Client: My target is FlgB, a flagellar basal body rod protein from Spirochaetota. What sort of site does it offer a 63-residue minibinder?

Consultant: A mostly helical surface, with hydrophobic side chains bordered by polar and charged ones. All structures here, and the effect of every substitution, are computed predictions rather than measurements.

Client: The target sequence is: MLFGTNSDFGKKMEIFRMSLQATSLRRQVIADNIANADTPFFKRAEVTFESQLKRALDSERKESFPALLTDKRHMAFEEYIDYRGVKPQIRIEYDSNYRNDKNNVDIDKEMTDATKNAMQYNALLEAYSRNIRILDTVMR

The starting binder is: MSKKEEFKSLLKEFDELVKNSKDPEDLVDATFVLAFVIQAFMDGDIEEAIEQLKQGIEDLKNN

A model of the two together, with the target as the first chain:
């Protein structure tokens, strides 16, 4: 089975694409943090995306409840978030454990984040390889 | 020459371009292109699948 037979195929692919774009941006931001681990007064940046995406997707689930007429109108006015508009955002972290040089880079944490980010990229490689394998099988 | 042979040749060329690319965005785009090619096959439209793959190859070369 390649994908589901309903409308969420396109949605899953769009979310996948958005997530990998965020992963690519995050790799660069983490590399900049690491390169400046010894730069006095440097404030690390981070990329926020997944929590914003989750919040938008959760706003859709609230609309699926059986009492939709009143809740749907209320949610659409106040809480509904279109996931297609969610974009990765670079945020500078000013608070945190200060070092004597006012740099807030924690090398061990940055390396852990880099490893986690690289694992997400490797998951894309596996998804790509799976798609190639499906096409090989169909074409024989 | 044949439609099946043309598709297999294009797929091999596409895969080589992706594996040799230095741009991580190419892997993202390539995965998406193949998902649409698979969808075209599931819709029974091999001509659309070939066209999508050709477009993906052109896009990778113009990066």

How should M42F be ranked against that starting design?

Consultant: Level with it in predicted binding. Neither methionine nor phenylalanine at binder position 42 keeps steady contact with the target. Binder E25 picks up target Q21, but the starting design stays.

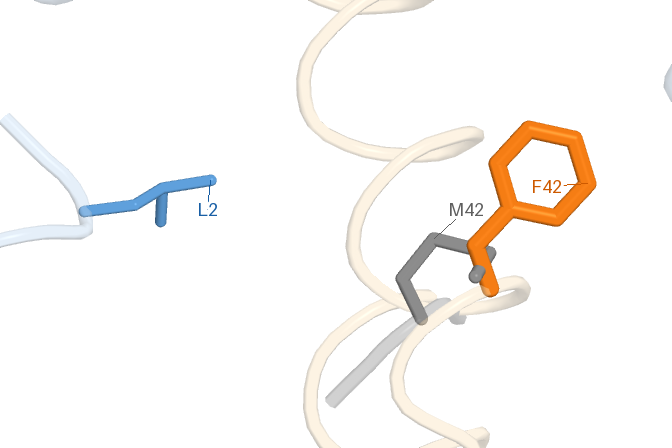
M42F near target L2, with the old side chain gray, the new one orange and target residues blue. The close-ups each come from a single predicted structure, whose polar contacts are dashed; a bond that most other predictions lack is treated as absent in the text.

Client: Would V28E be a stronger or a weaker candidate?

Consultant: Weaker, by prediction, so it is dropped. Binder V28 rests against target R17, L20 and L124, while the glutamate variant cannot be placed reliably. Burying a charge beside those leucines is probably costly, even with an arginine nearby.

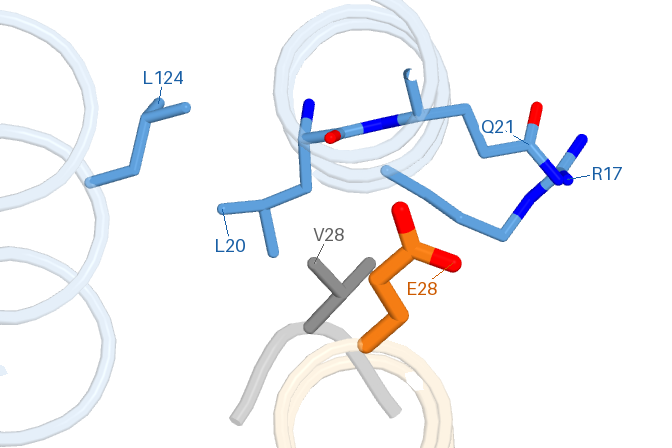
V28E with target R17, L20, Q21 and L124.

Client: Tell me whether P24Q gains or loses affinity.

Consultant: Neither; predicted affinity is about unchanged, and proline stays. Binder position 24 trades target R27 for S24 and Y121, while binder F41 loses target L135. The exchange seems to bring no net benefit.

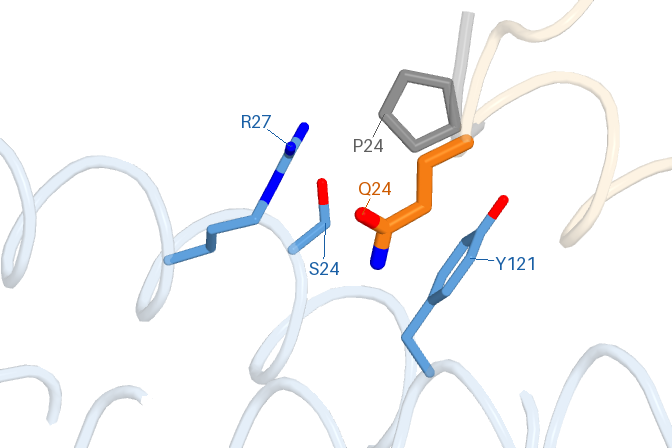
P24Q with target S24, R27 and Y121.

Client: Does V28F improve binding, or is it a liability?

Consultant: It improves predicted binding and is carried forward. The ring keeps valine's contacts with target R17, L20 and L124 and reaches M13 and F16, suggesting a hydrophobic patch with room to fill. Binder E25 also gains a salt bridge to target R17 and a hydrogen bond to Q21, although binder F32 loses R17.

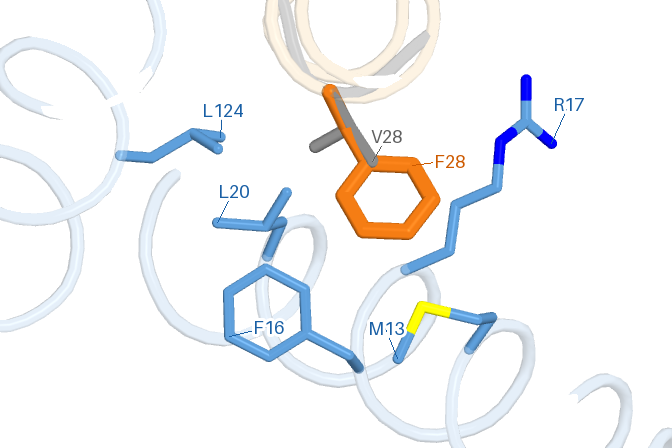
V28F with target M13, F16, R17, L20 and L124, the old binder laid onto the new pose.

Client: With D29N, does the binder still hold on as well?

Consultant: No, it is predicted to hold less well, so aspartate stays. Binder D29 forms a salt bridge with target R17, which asparagine hardly grazes, and binder F28 loses target M13. Since aspartate and asparagine are similar in size, the charge probably matters.

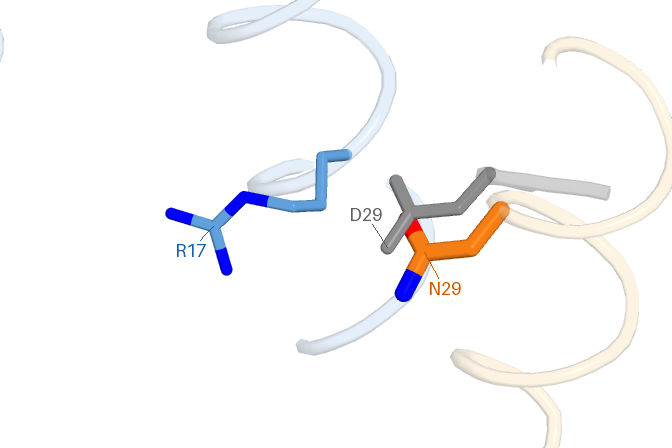
D29N with target R17.

Client: Where does K4Q rank against the best design so far?

Consultant: Level in the predictions, and it is not adopted. Glutamine still lies against target M139 but lacks lysine's hydrogen bond to the R140 backbone, and binder T31 loses target L124. That bond appears dispensable.

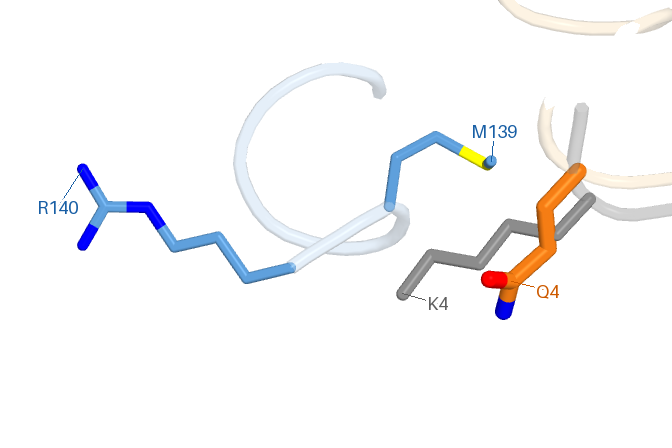
K4Q with target M139 and R140.

Client: Would A30E together with T31V make a stronger or a weaker candidate?

Consultant: Far weaker, as modelled, and both are discarded. Binder A30 and T31 sit against target Y128; T31 also touches L124 and A127 and has a backbone hydrogen bond with N131. The variant finds no dependable placement. Glutamate may crowd the tyrosine, or threonine's hydroxyl may be missed, but the effects cannot be separated.

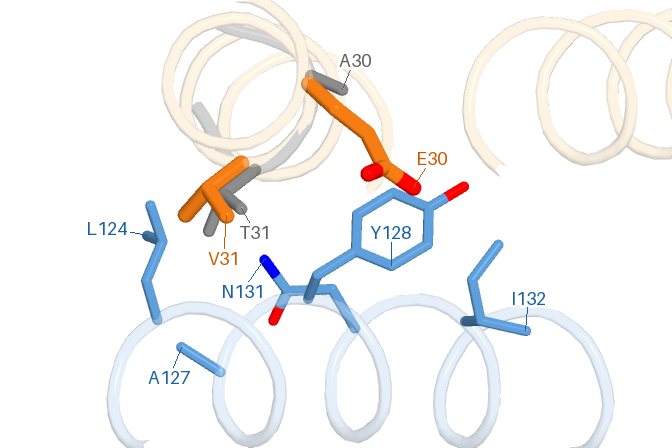
A30E and T31V laid onto the earlier pose, with target L124, A127, Y128, N131 and I132.

Client: Does D15E gain or lose affinity?

Consultant: Neither, by prediction, so D15 remains. The longer acid still touches target I132 but loses the hydrogen bond to Y128, and binder T31 slips off target L124. Apparently this hydrogen bond contributes little.

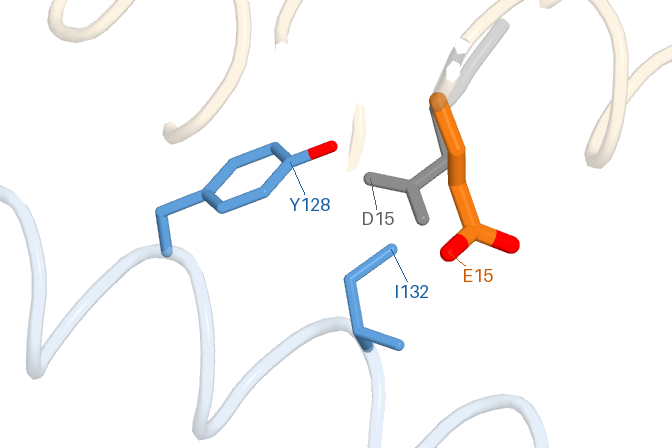
D15E with target Y128 and I132.

Client: Is P24M an improvement or a liability?

Consultant: An improvement in computed binding, and it joins F28 in the best design so far. Proline at this stage touches only target Y121; methionine adds T23, Q120 and L124, though binder T31 loses L124. As glutamine brought no gain earlier, reach combined with nonpolar character seems to count.

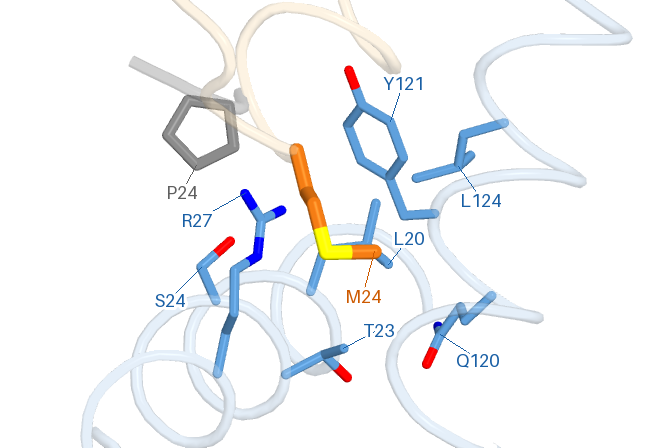
P24M with target residues including T23, Q120, Y121 and L124.

Client: With F28Y and L34F, does it hold on as well as before?

Consultant: No, its predicted hold is far poorer, with no trustworthy bound arrangement, and neither is kept. Binder F28 lies against target F16, R17, L20 and L124, while binder L34 nestles among target Y128, N131, I132 and L135. A buried hydroxyl, an oversized ring at 34, or both could be responsible.

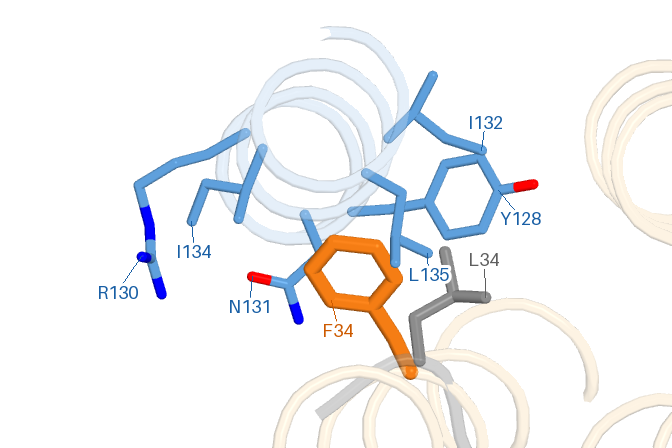
L34F laid onto the earlier pose, with target residues including Y128, N131, I132 and L135.

Client: How should D15Y with E25H be ranked?

Consultant: Far below the best design so far in predicted binding, so both acids stay. Binder D15 hydrogen-bonds to target Y128, and binder E25 pairs with target R17 and hydrogen-bonds to Q21. The variant's position is uncertain, so its contacts cannot show whether bulk at 15 or histidine at 25 is to blame.

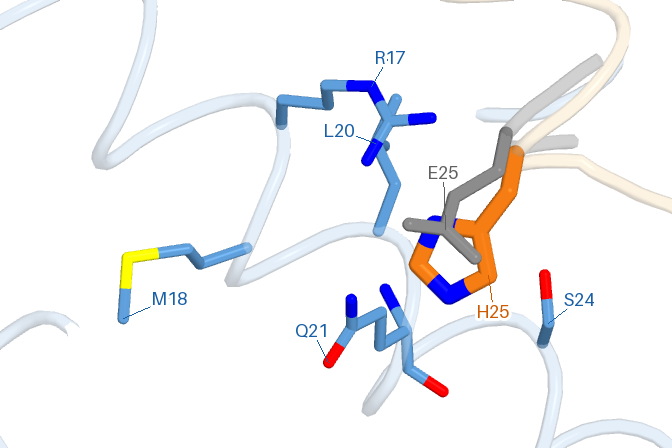
E25H laid onto the earlier pose, with target residues including R17, L20 and Q21.

Client: Would E25I with A35N be stronger or weaker?

Consultant: Stronger, the prediction suggests, and both go forward. Isoleucine gives up the salt bridge to target R17 and the hydrogen bond to Q21, settling against L20 and Q21. At binder position 35, alanine only brushes target N131, whereas asparagine hydrogen-bonds to it. Either the nonpolar packing or the amide pairing could supply the gain.

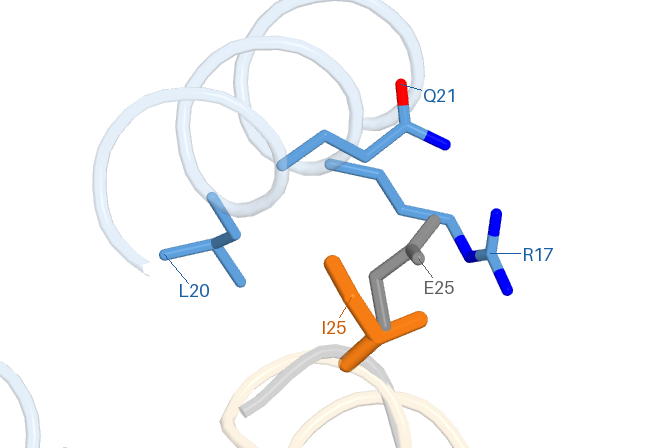
E25I with target R17, L20 and Q21.

Client: Tell me whether V37W gains or loses affinity.

Consultant: It loses a great deal of predicted affinity, so valine stays. Binder V37 meets target L135, and with tryptophan no convincing complex emerges. The large indole probably cannot fit where the helices meet.

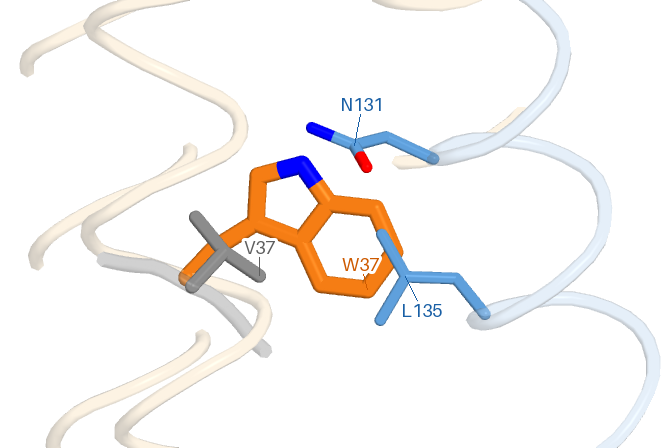
V37W laid onto the earlier pose, with target N131 and L135.

Client: Does F41V help binding or hinder it?

Consultant: Neither; it is computed to be neutral, and F41 is retained. Valine keeps target M139 but loses V138. Meanwhile binder K4 and K8 gain hydrogen bonds to the target backbone at R140 and M139 respectively, and binder I46 reaches M139, which may compensate.

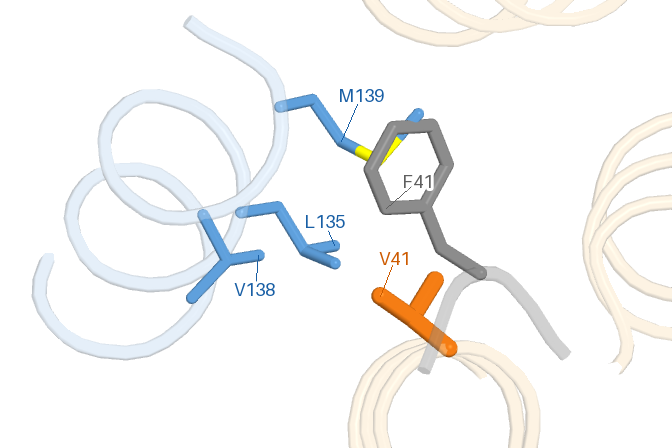
F41V with target L135, V138 and M139.

Client: Does a candidate with K22Y and I25V still hold on as well?

Consultant: Yes, and even better by prediction, so both are kept. In the binder's loop, K22 scarcely reaches target R27 and Y121; tyrosine lies against both and has a backbone hydrogen bond with R27. Binder V25 keeps target L20 and Q21 and adds R17. Elsewhere, binder D23 hydrogen-bonds to target S24 and binder F41 gains target L135, while binder T31 loses target A127. The tyrosine is a plausible contributor, but neither substitution is seen alone.

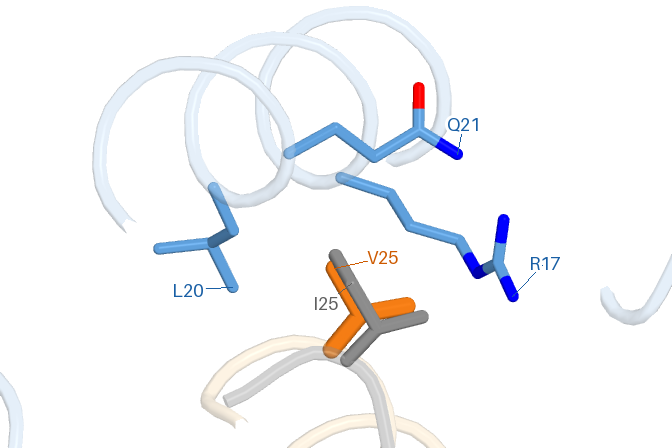
I25V with target R17, L20 and Q21.

Client: How does K4E rank against the best design so far?

Consultant: Level in modelled binding, and lysine stays. Glutamate gives up lysine's packing and backbone hydrogen bond with target M139, and binder L11 and F32 lose target I132 and M13 respectively. As with K4Q, position 4 seems to matter little.

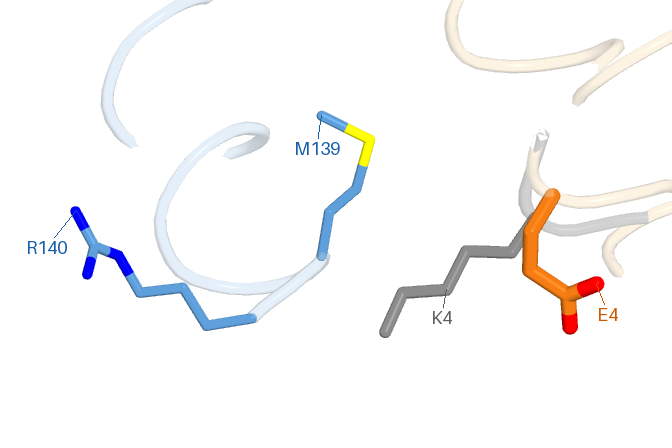
K4E with target M139 and R140.

Client: Would M24F be a stronger or a weaker candidate?

Consultant: Stronger, as predicted, and it is adopted. Phenylalanine keeps methionine's contacts with target T23, N117, Q120, Y121 and L124, and adds L20, S24 and R27. A broad nonpolar ring appears to fill the space between these target helices more completely.

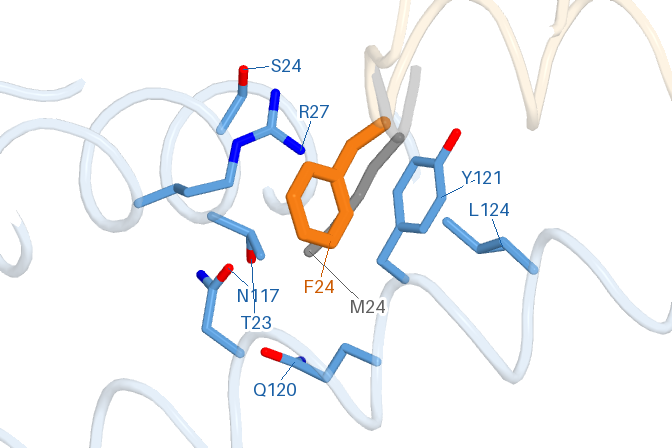
M24F with target T23, S24, R27, N117, Q120, Y121 and L124.

Client: Which design is best overall?

Consultant: The one carrying K22Y, P24F, E25V, V28F and A35N. It is predicted to bind far better than the start, with a confidently modelled interface. Its sequence is: MSKKEEFKSLLKEFDELVKNSYDFVDLFDATFVLNFVIQAFMDGDIEEAIEQLKQGIEDLKNN

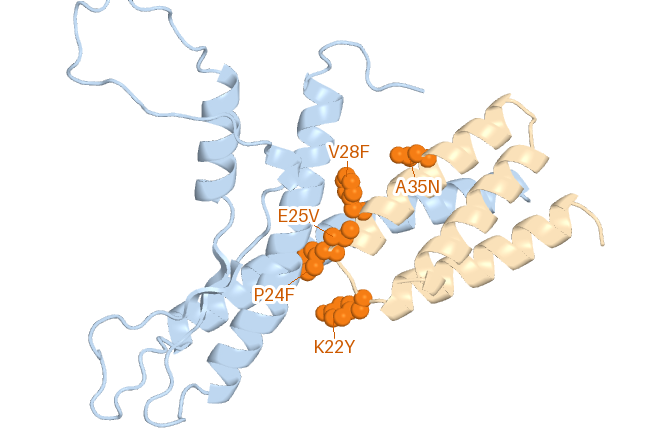
The final complex, with the target pale blue, the binder pale orange and side chains that differ from the start as orange spheres.

Client: So what does this target want from a binder?

Consultant: The predictions favor large nonpolar side chains at binder positions 24 and 28, with phenylalanine the best tried at each: one between target T23 and Y121, the other against target F16 and L20. They also favor a negative charge at binder 29, facing target R17. Binder Y22, V25 and N35 belong to favored pairs of substitutions, so their individual worth is less certain.

Along target Y128 to L135, the favored designs keep the close packing of binder L27, A30, T31, L34, V37 and I38. Binder positions 4, 41 and 42 tolerate the substitutions tried, and 15 accepts either acid. The predictions argue against glutamate at 28, asparagine at 29 and tryptophan at 37, and against the pairs A30E with T31V, F28Y with L34F, and D15Y with E25H. Added bulk seems to pay where the target leaves room, and to cost where the helices already sit close.